# A minibinder against the strand edge and helices of SecB

A tyrosine on one helix of SecB, the protein-export chaperone of Gammaproteobacteria, lay where the two main parts of this binding site met. In the starting design, both a strand and the helix of the 77-residue minibinder leaned on it. All structures and outcomes described here are computed predictions, and none was checked by experiment.

Target sequence: MAENQPQAEDHQVLLRTIYTKDLSYEAPNAPEIFREEWKPEVALQFDIKVNPLVENTFEVVLTLTITVKTGEKTAYLVELQQAGILSVKGFQEQELAPLFYVYAPSVLFPYARQTVTDLVVKGGFPQLVLQHIHFDQVYAQKVAEQQQASEASGGDTSAGKASGTPTPDAKASKLH

Starting binder: GKDFLEDVDYAEAHIIKGGVLFKLFDKNDKEVSSPRVTLDPENIPESKLPLSFEENAPIFLRVLRFMKKQLEKKKAQ

Predicted complex (target, then binder):
């Protein structure tokens, strides 16, 4: 028998939908790049945007930007916007940022990783496996940086925003 | 205001229909809060998830641990 506890309804996150919002792929040096020795150097960047929709409902967009080079030539470029819609209930305002900048991207990233992996293989290149991103560590670093800047300037920071070039695993995997 | 994690010592993740229920306990094993994460079944059928609820639960637990650590840092400062 399910336990009825009123407090179970106080803090809720509802995932309403997950979708690919935008996707682009370019192989600017094909077909010649396929003759080059394959020594991939992978650059991965991400950004997270939160768009309020209606009361307590938000779109979170994880943008991945991936550039793979071999030698000095670009093999391919991918930009992917992986989005999700979250409704939240019972959270205080200061509790929302971790939901948007840690939880939502952590759920969205497996979808995004699979899309990139499939696309790269269809593009004729060796498989790319993106390493895991620790969104909690990146967000914590951003919060610490903003607190230091606020103390130095005496100003107030309005929001934490997780974006950046460096991640714990920005050097994502290449060939198997 | 009082943070819902203030007295929390540990959490249990319970798979429920359409989601995960987290039971939060204080150091005396008293349940103090029960947040939940659910799916909208019309838009995200469970069969289409790249992560099962068993795999999703650790993600939210990590978020709860992050929130608790941030709360402890504010009180230590």
């Amino acid at each position: 028998m399910a336990e009825n506890q009123p407090q179970a309804e106080d803090h809720q996150v509802l995932l309403r939908t997950i979708y690919t919002k935008d996707l682009s792929y370019e192989a600017p040096n094909a077909p010649e790049i396929f003759r080059e020795e394959w020594k991939p150097e992978v650059a991965l960047q991400f950004d997270i945007k939160v768009n309020p929709l209606v009361e307590n409902t938000f779109e979170v967009v994880l943008t991945l930007t991936i550039t793979v080079k071999t030698g000095e030539k670009t093999a391919y470029l991918v930009e992917l916007q992986q989005a999700g819609i979250l409704s939240v209930k019972g959270f205080q305002e200061q509790e929302l940022a971790p939901l948007f900048y840690v939880y939502a991207p952590s759920v969205l990233f497996p979808y995004a990783r699979q899309t990139v992996t499939d696309l790269v293989v269809k593009g004729g290149f060796p498989q790319l496996v993106l390493q895991h991103i620790h969104f909690d560590q990146v967000y914590a670093q951003k919060v610490a940086e903003q607190q230091q800047a606020s103390e130095a300037s005496g100003g107030d920071t309005s929001a934490g925003k997780a974006s950046g070039t460096p991640t714990p695993d920005a050097k994502a995997s290449k060939l198997h | 205001g009082k943070d819902f994690l203030e007295d929390v010592d540990y959490a249990e993740a319970h798979i429920i229909k359409g989601g995960v229920l987290f039971k939060l306990f204080d150091k005396n094993d008293k349940e103090v809060s029960s947040p939940r994460v659910t799916l909208d079944p019309e838009n995200i059928p469970e069969s289409k998830l790249p992560l099962s609820f068993e795999e999703n639960a650790p993600i939210f637990l990590r978020v709860l641990r992050f929130m608790k650590k941030q709360l402890e840092k504010k009180k230590a400062q």

That tyrosine was target Y103. Binder residues R36 to D40, in and just after the third strand, paired backbone to backbone with target H11 to L15. The following loop reached target I18, P110 and Y111, and the binder helix lay across target P98 to V107. Replacements always refer to the binder, and each step was made on and compared with the baseline, the best design up to that point.

## Around target Y103, the strand edge and Y111

Step 1. The E31Q, F60M, Q70E variant looked like neither a better nor a worse binder than the baseline in the predictions, and was not kept. Helix residue F60 had rested against target V13 and Y103, while methionine met L99 and Y103, suggesting that a flexible hydrophobic side chain could stand in for the ring. Binder I59 lost touch with target V107. Positions 31 and 70 stayed peripheral.

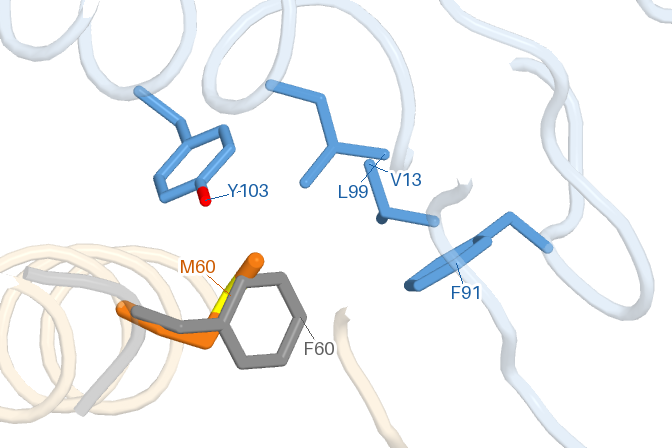
F60M beside target V13, L99 and Y103, with the old side chain in gray, the new one in orange and target residues in blue. These views use one predicted model apiece and draw its polar contacts as dashes; a bond that most other predictions lack is treated as absent in the text.

Step 2. Predicted binding by the P50L variant trailed far behind that of the baseline. The loop proline had lain against target P110 and Y111, and with leucine the binder could not be placed reliably. Proline restricts the backbone, so this version of the binder may have depended on its stiffness.

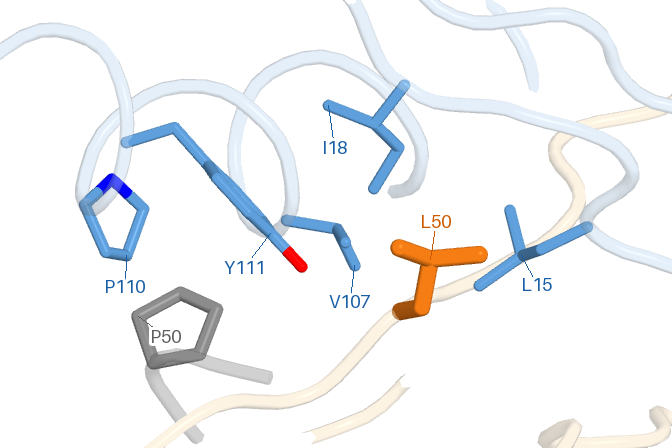
P50L laid onto the earlier design's pose, near target I18, P110 and Y111.

Step 3. The short version for S34I, V37W and I44Y: much worse predicted binding. Strand residue V37 had sat against target V13 and Y103, loop residue I44 had run along target L15 to I18, and S34 had lacked a steady partner. Large aromatic rings may have crowded the first two sites, but there was no dependable complex to show which replacement mattered.

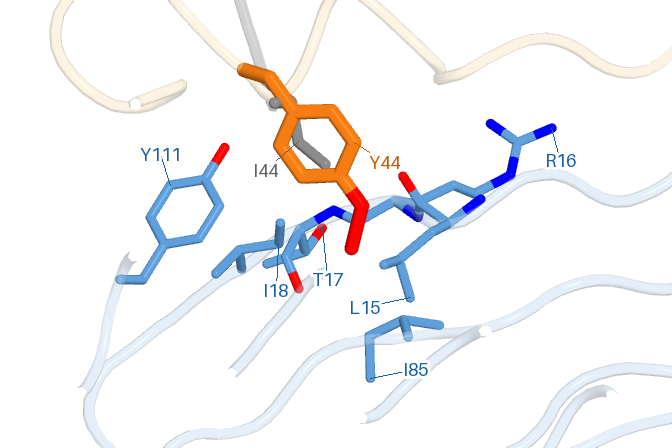
I44Y with target L15, R16, T17 and I18.

Step 4. L49I was predicted to leave the binder holding the target far less tightly. This loop leucine had only grazed target Y111, so its contacts did not explain why the variant had no convincing placement. Isoleucine branches closer to the backbone and may have suited the loop's shape poorly.

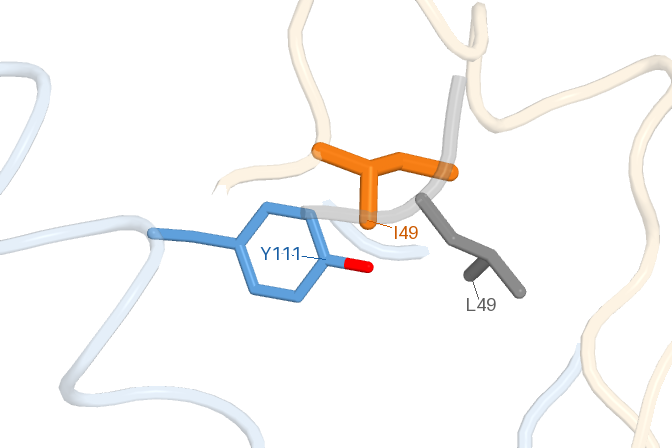
L49I next to target Y111.

Step 5. The P35W, R62S, F66W variant looked like a far worse binder in the model, with no trustworthy position on the target. Strand residue P35 had touched target H11. On the helix, F66 had nestled among target P98, Y139 and A140, while R62 had skimmed target H132 and D136. Either tryptophan could have been too bulky, though neither was tested alone.

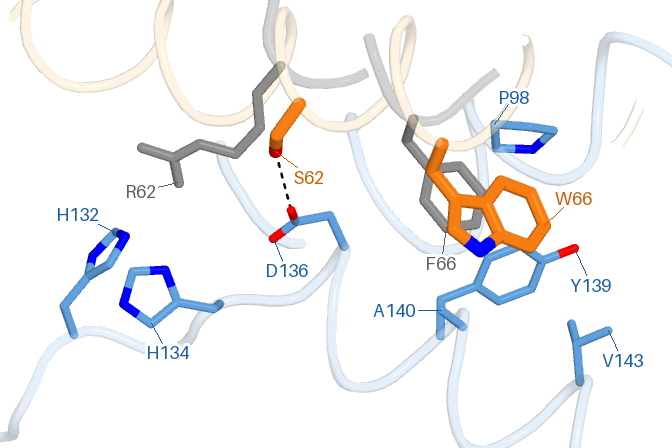
F66W and R62S with target P98, H132, D136, Y139 and A140.

Step 6. Computed binding by the R36Q, L49I, V63I variant fell far short of the baseline, and its placement was uncertain. R36 had made backbone hydrogen bonds with target H11 and V13, and helix residue V63 had fitted against target P98, V102 and Y103. Since L49I had been damaging alone, this step said little about the other two replacements. The starting design remained the baseline.

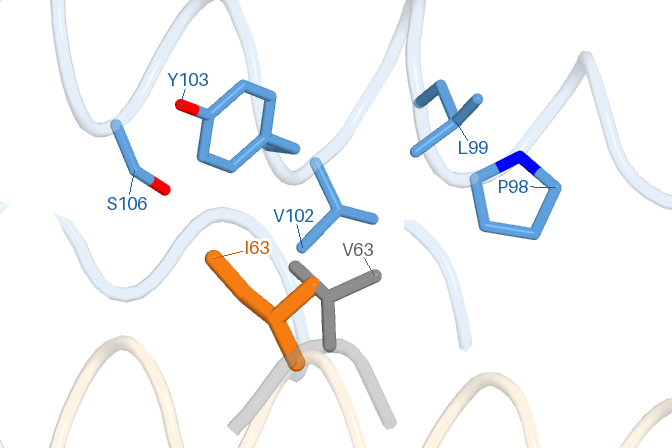
V63I among target P98, V102 and Y103.

## Target E95, the paired strand and nearby helix contacts

Step 7. For D3H, K30N and L39V, the short version was better predicted binding, and all three were carried forward. D3, in the N-terminal loop, had put a negative charge near target E95. Histidine rested against that glutamate instead, and neighboring F4 gained a backbone hydrogen bond to it and a contact with target F91. V39 kept the leucine's contact with target L15, and position 30 had no steady partner. Relief of charge repulsion was a plausible cause, although D3H was not isolated.

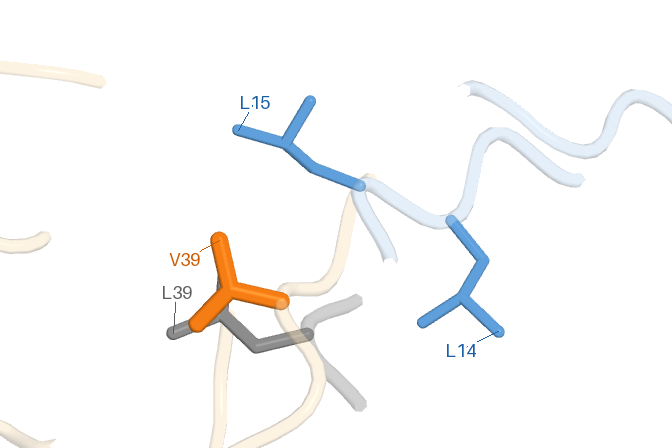
L39V beside target L14 and L15.

Step 8. P50L, repeated on the new baseline, was expected to leave the binder bound far less tightly. Proline had still been resting on target P110 and Y111, and the leucine variant again gave no reliable complex. The replacements of step 7 had evidently not made it tolerable, and proline stayed.

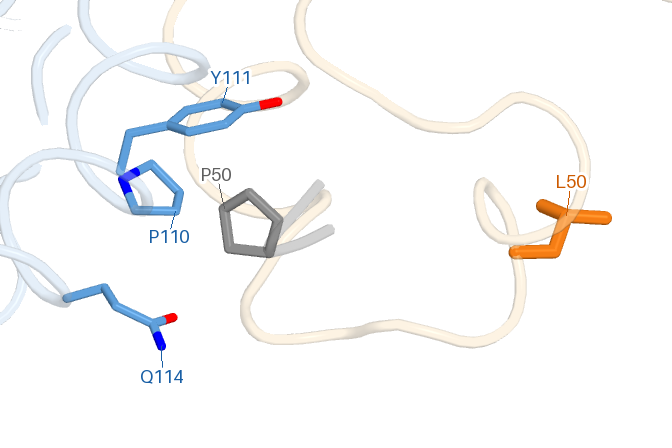
P50L laid onto the earlier design's pose, with target P110, Y111 and Q114.

Step 9. The F60K variant looked like a much worse binder in the predictions and was dropped. In this baseline F60 lay against target V13, L99 and Y103, a largely nonpolar patch, and with lysine no clear binding arrangement emerged. Given that methionine had been tolerated, the likely problem was burying a charge there.

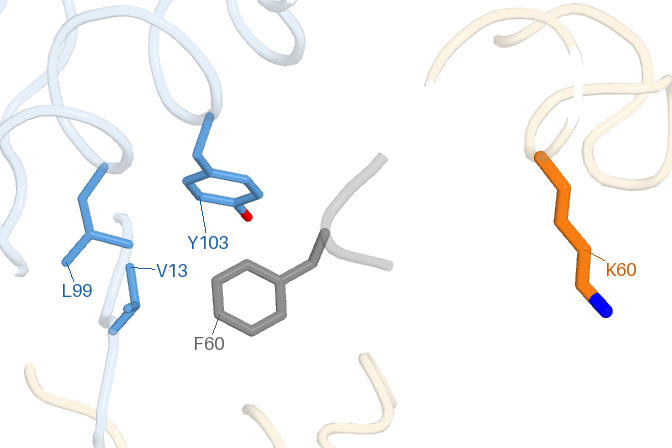
F60K laid onto the earlier design's pose, facing target V13, L99 and Y103.

Step 10. Modelled binding by the P35V variant far surpassed that of the baseline, which it replaced. Valine touched target H11 just as proline had. The new contacts appeared in the binder's first strand, where D9 gained a salt bridge with target K174, a backbone pairing with L175 and a hydrogen bond to H176. Binder M67 meanwhile lost target L99. Valine favors strand geometry and has the backbone NH that proline lacks, so a more regular sheet may have helped the binder engage the target's C-terminal tail.

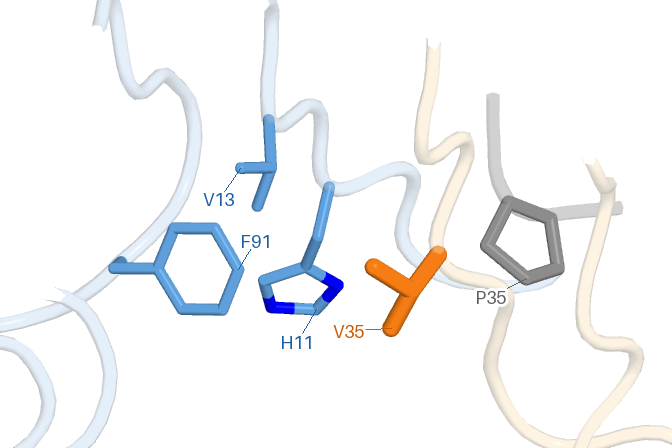
P35V with target H11, V13 and F91.

## The target's two ends and D136

Step 11. The short version for E12F with N43D: worse predicted binding, so neither was kept. In the first strand, F12 still lay against target K171 and A172 but lost the backbone hydrogen bond with K171. In the loop, N43 had bonded to the backbone of target R16 and touched T17, whereas aspartate merely leaned on R16. Binder D40 also lost its contact with that arginine. The cost could not be assigned to any one of these changes.

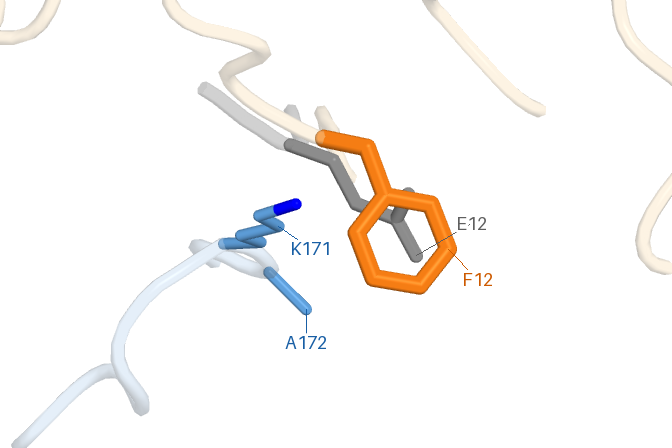
E12F against target K171 and A172.

Step 12. By the model's estimate, Y10H, E12A and R62E left the binder holding on about as tightly, and the baseline stood. Y10 had rested on target K174, while histidine only brushed L175. A12 gave up the contacts with target K171 and A172, and E62 turned a salt bridge with target D136 into a meeting of like charges. The contacts alone would have suggested a loss, so these interactions may have contributed little.

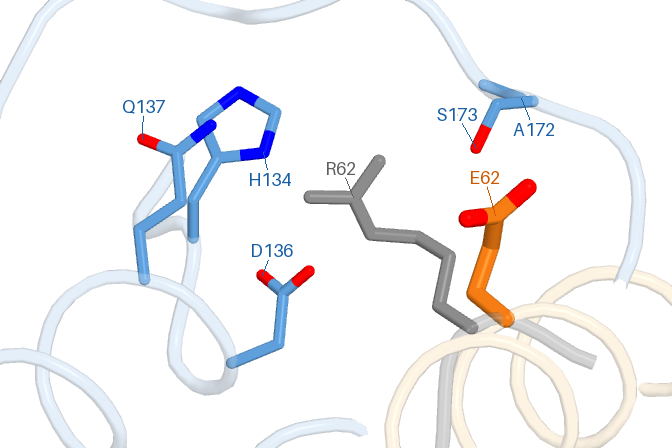
R62E near target H134, D136 and Q137.

Step 13. The F4K, D40Y variant looked like a far worse binder in the computation and was set aside. F4 had lain against target H11, F91 and E95, with a backbone hydrogen bond to E95, and lysine held none of these. Y40 kept the backbone pairing with target L15 but lost the contact with R16. Removing an aromatic anchor from the N-terminal loop seemed the likelier cause, though D40Y may have contributed.

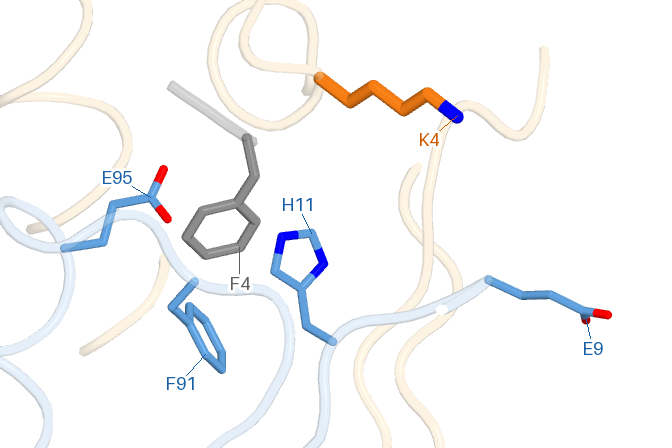
F4K with target E9, H11, F91 and E95.

Step 14. Predicted binding by the E12D, V32I, R62Q variant resembled that of the baseline, which was retained. D12 lost hold of target K171 and A172, and Q62 lost the salt bridge to target D136. Strand position 32 traded faint contacts with target A8 and E9 for equally faint ones with Q5 and Q7. As in step 12, the binder's E12 and R62 appeared dispensable.

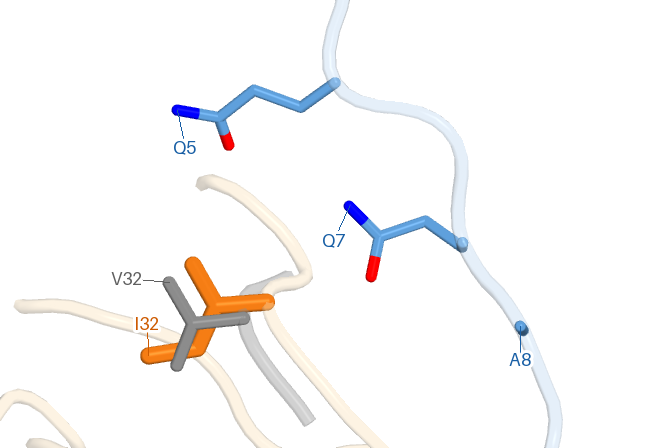
V32I near target Q5, Q7 and A8.

Step 15. In short, F4R, E31R and A76R gave worse predicted binding and were not adopted. R4 touched target E9 in place of H11, F91 and E95. R31 lost a loop contact with target A8, and helix position 76 had no steady partner either way. Binder H3 also left target E95, and binder D9 lost its bonds to target K174 and L175. This again suggested that a long, charged side chain could not replace F4, although other replacements accompanied it both times.

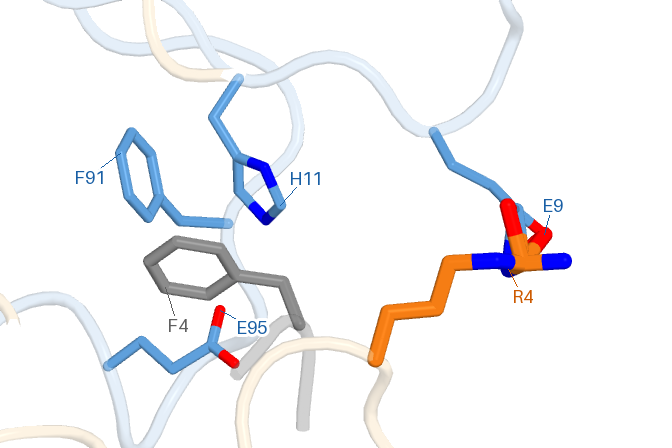
F4R with target E9, H11, F91 and E95.

## The binder loop along target L15 to I18 and Y111

Step 16. P50L with R62T was predicted to leave the binder gripping the target more tightly, and both entered the baseline. L50 kept the contacts with target P110 and Y111, reached Q114 and made a backbone hydrogen bond to Y111. T62 rested against target D136 without the salt bridge, and binder Y10 gained target A172.

The same leucine had fared very badly in steps 2 and 8, but this time both V35 and T62 were present. Perhaps a binder better anchored elsewhere could spare the proline's stiffness and use the leucine's reach. The step did not separate P50L from R62T.

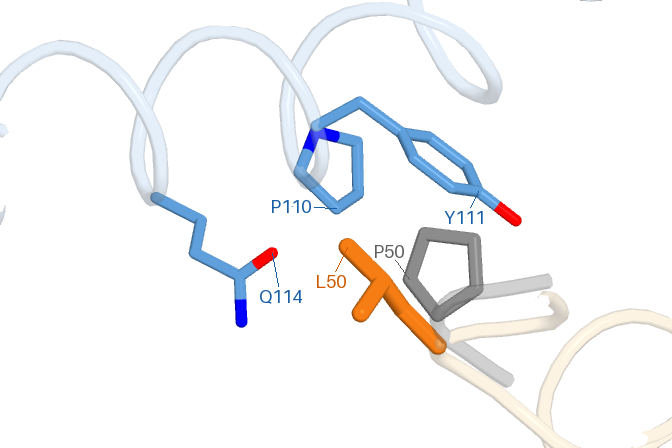
P50L against target P110, Y111 and Q114.

Step 17. The E31Q, N43M, K48R variant looked no better and no worse a binder in the model, so the baseline was unchanged. M43 stayed on target T17 but lost the hydrogen bond to the R16 backbone, suggesting that this bond was not essential. R48 preserved the lysine's bond to the backbone of target I18 and added one from its own backbone to target Y111. Q31 lost a glancing contact with target A8.

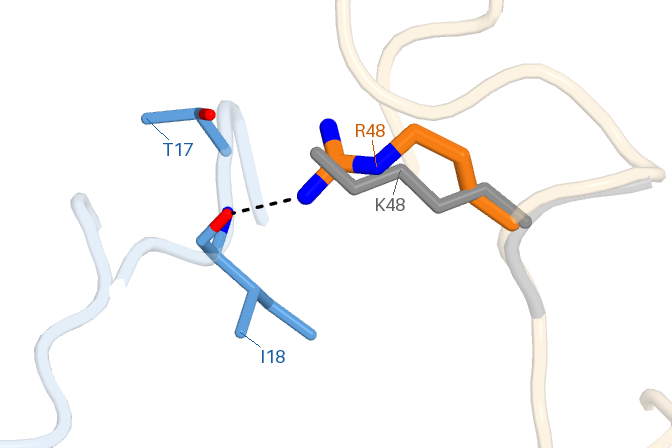
K48R beside target T17 and I18.

Step 18. Computed binding by the H14W, I44D, K69T variant trailed that of the baseline by a wide margin. I44 had covered target L15 to I18, whereas aspartate scarcely reached I18. Positions 14 and 69 had no steady target contact before or after, yet binder D9 and A11 lost contacts at the target's tail. A short, charged side chain probably suited position 44 poorly, though indirect effects of the other replacements remained possible.

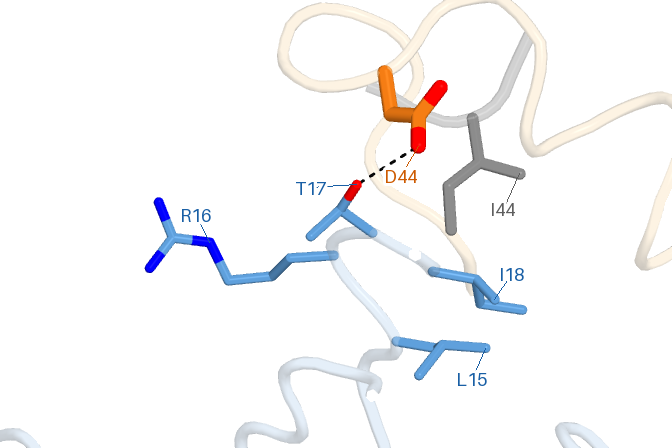
I44D with target L15, R16, T17 and I18.

## The whole interface

The best design overall was that of step 16, carrying D3H, K30N, P35V, L39V, P50L and R62T. It was predicted to bind far better than the starting design, and its interface was modelled with confidence.

Final binder: GKHFLEDVDYAEAHIIKGGVLFKLFDKNDNEVSSVRVTVDPENIPESKLLLSFEENAPIFLTVLRFMKKQLEKKKAQ

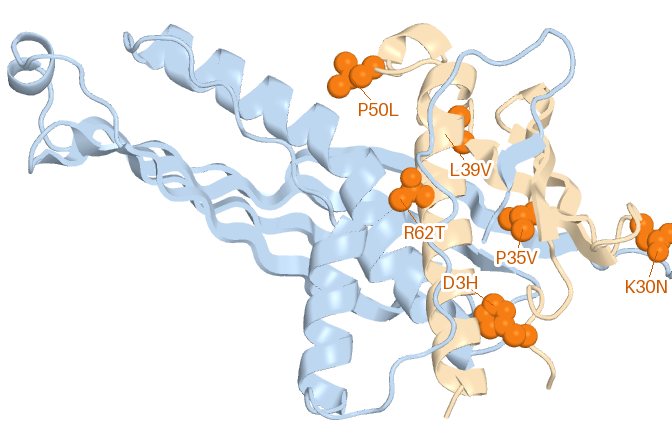
The final complex, with the target in pale blue, the binder in pale orange and side chains that differ from the start as orange spheres.

The predictions favored a binder that paired its backbone with two target strands: binder residues 34 to 40 along target H11 to L15, and binder residues 9 to 13 along target K171 to L175, with D9 facing target K174. Strand-friendly valine at binder position 35 was the clearest single gain.

They also favored hydrophobic side chains around that framework. The binder kept aromatic F4 near target F91, aliphatic I44 along target L15 to I18, V37 and V63 against target Y103, and F66 by target P98 and Y139. Position 60 accepted phenylalanine or methionine. Histidine appeared preferable to aspartate at position 3, beside target E95, while positions 12 and 62 allowed several side chains. Leucine at 50 was favored only alongside V35 and T62.

The predictions argued directly against lysine at binder position 60 and isoleucine at 49. With less certainty, because the replacements came in groups, they also disfavored charged residues at 4 and 44 and larger aromatic rings at 35, 37, 44 and 66.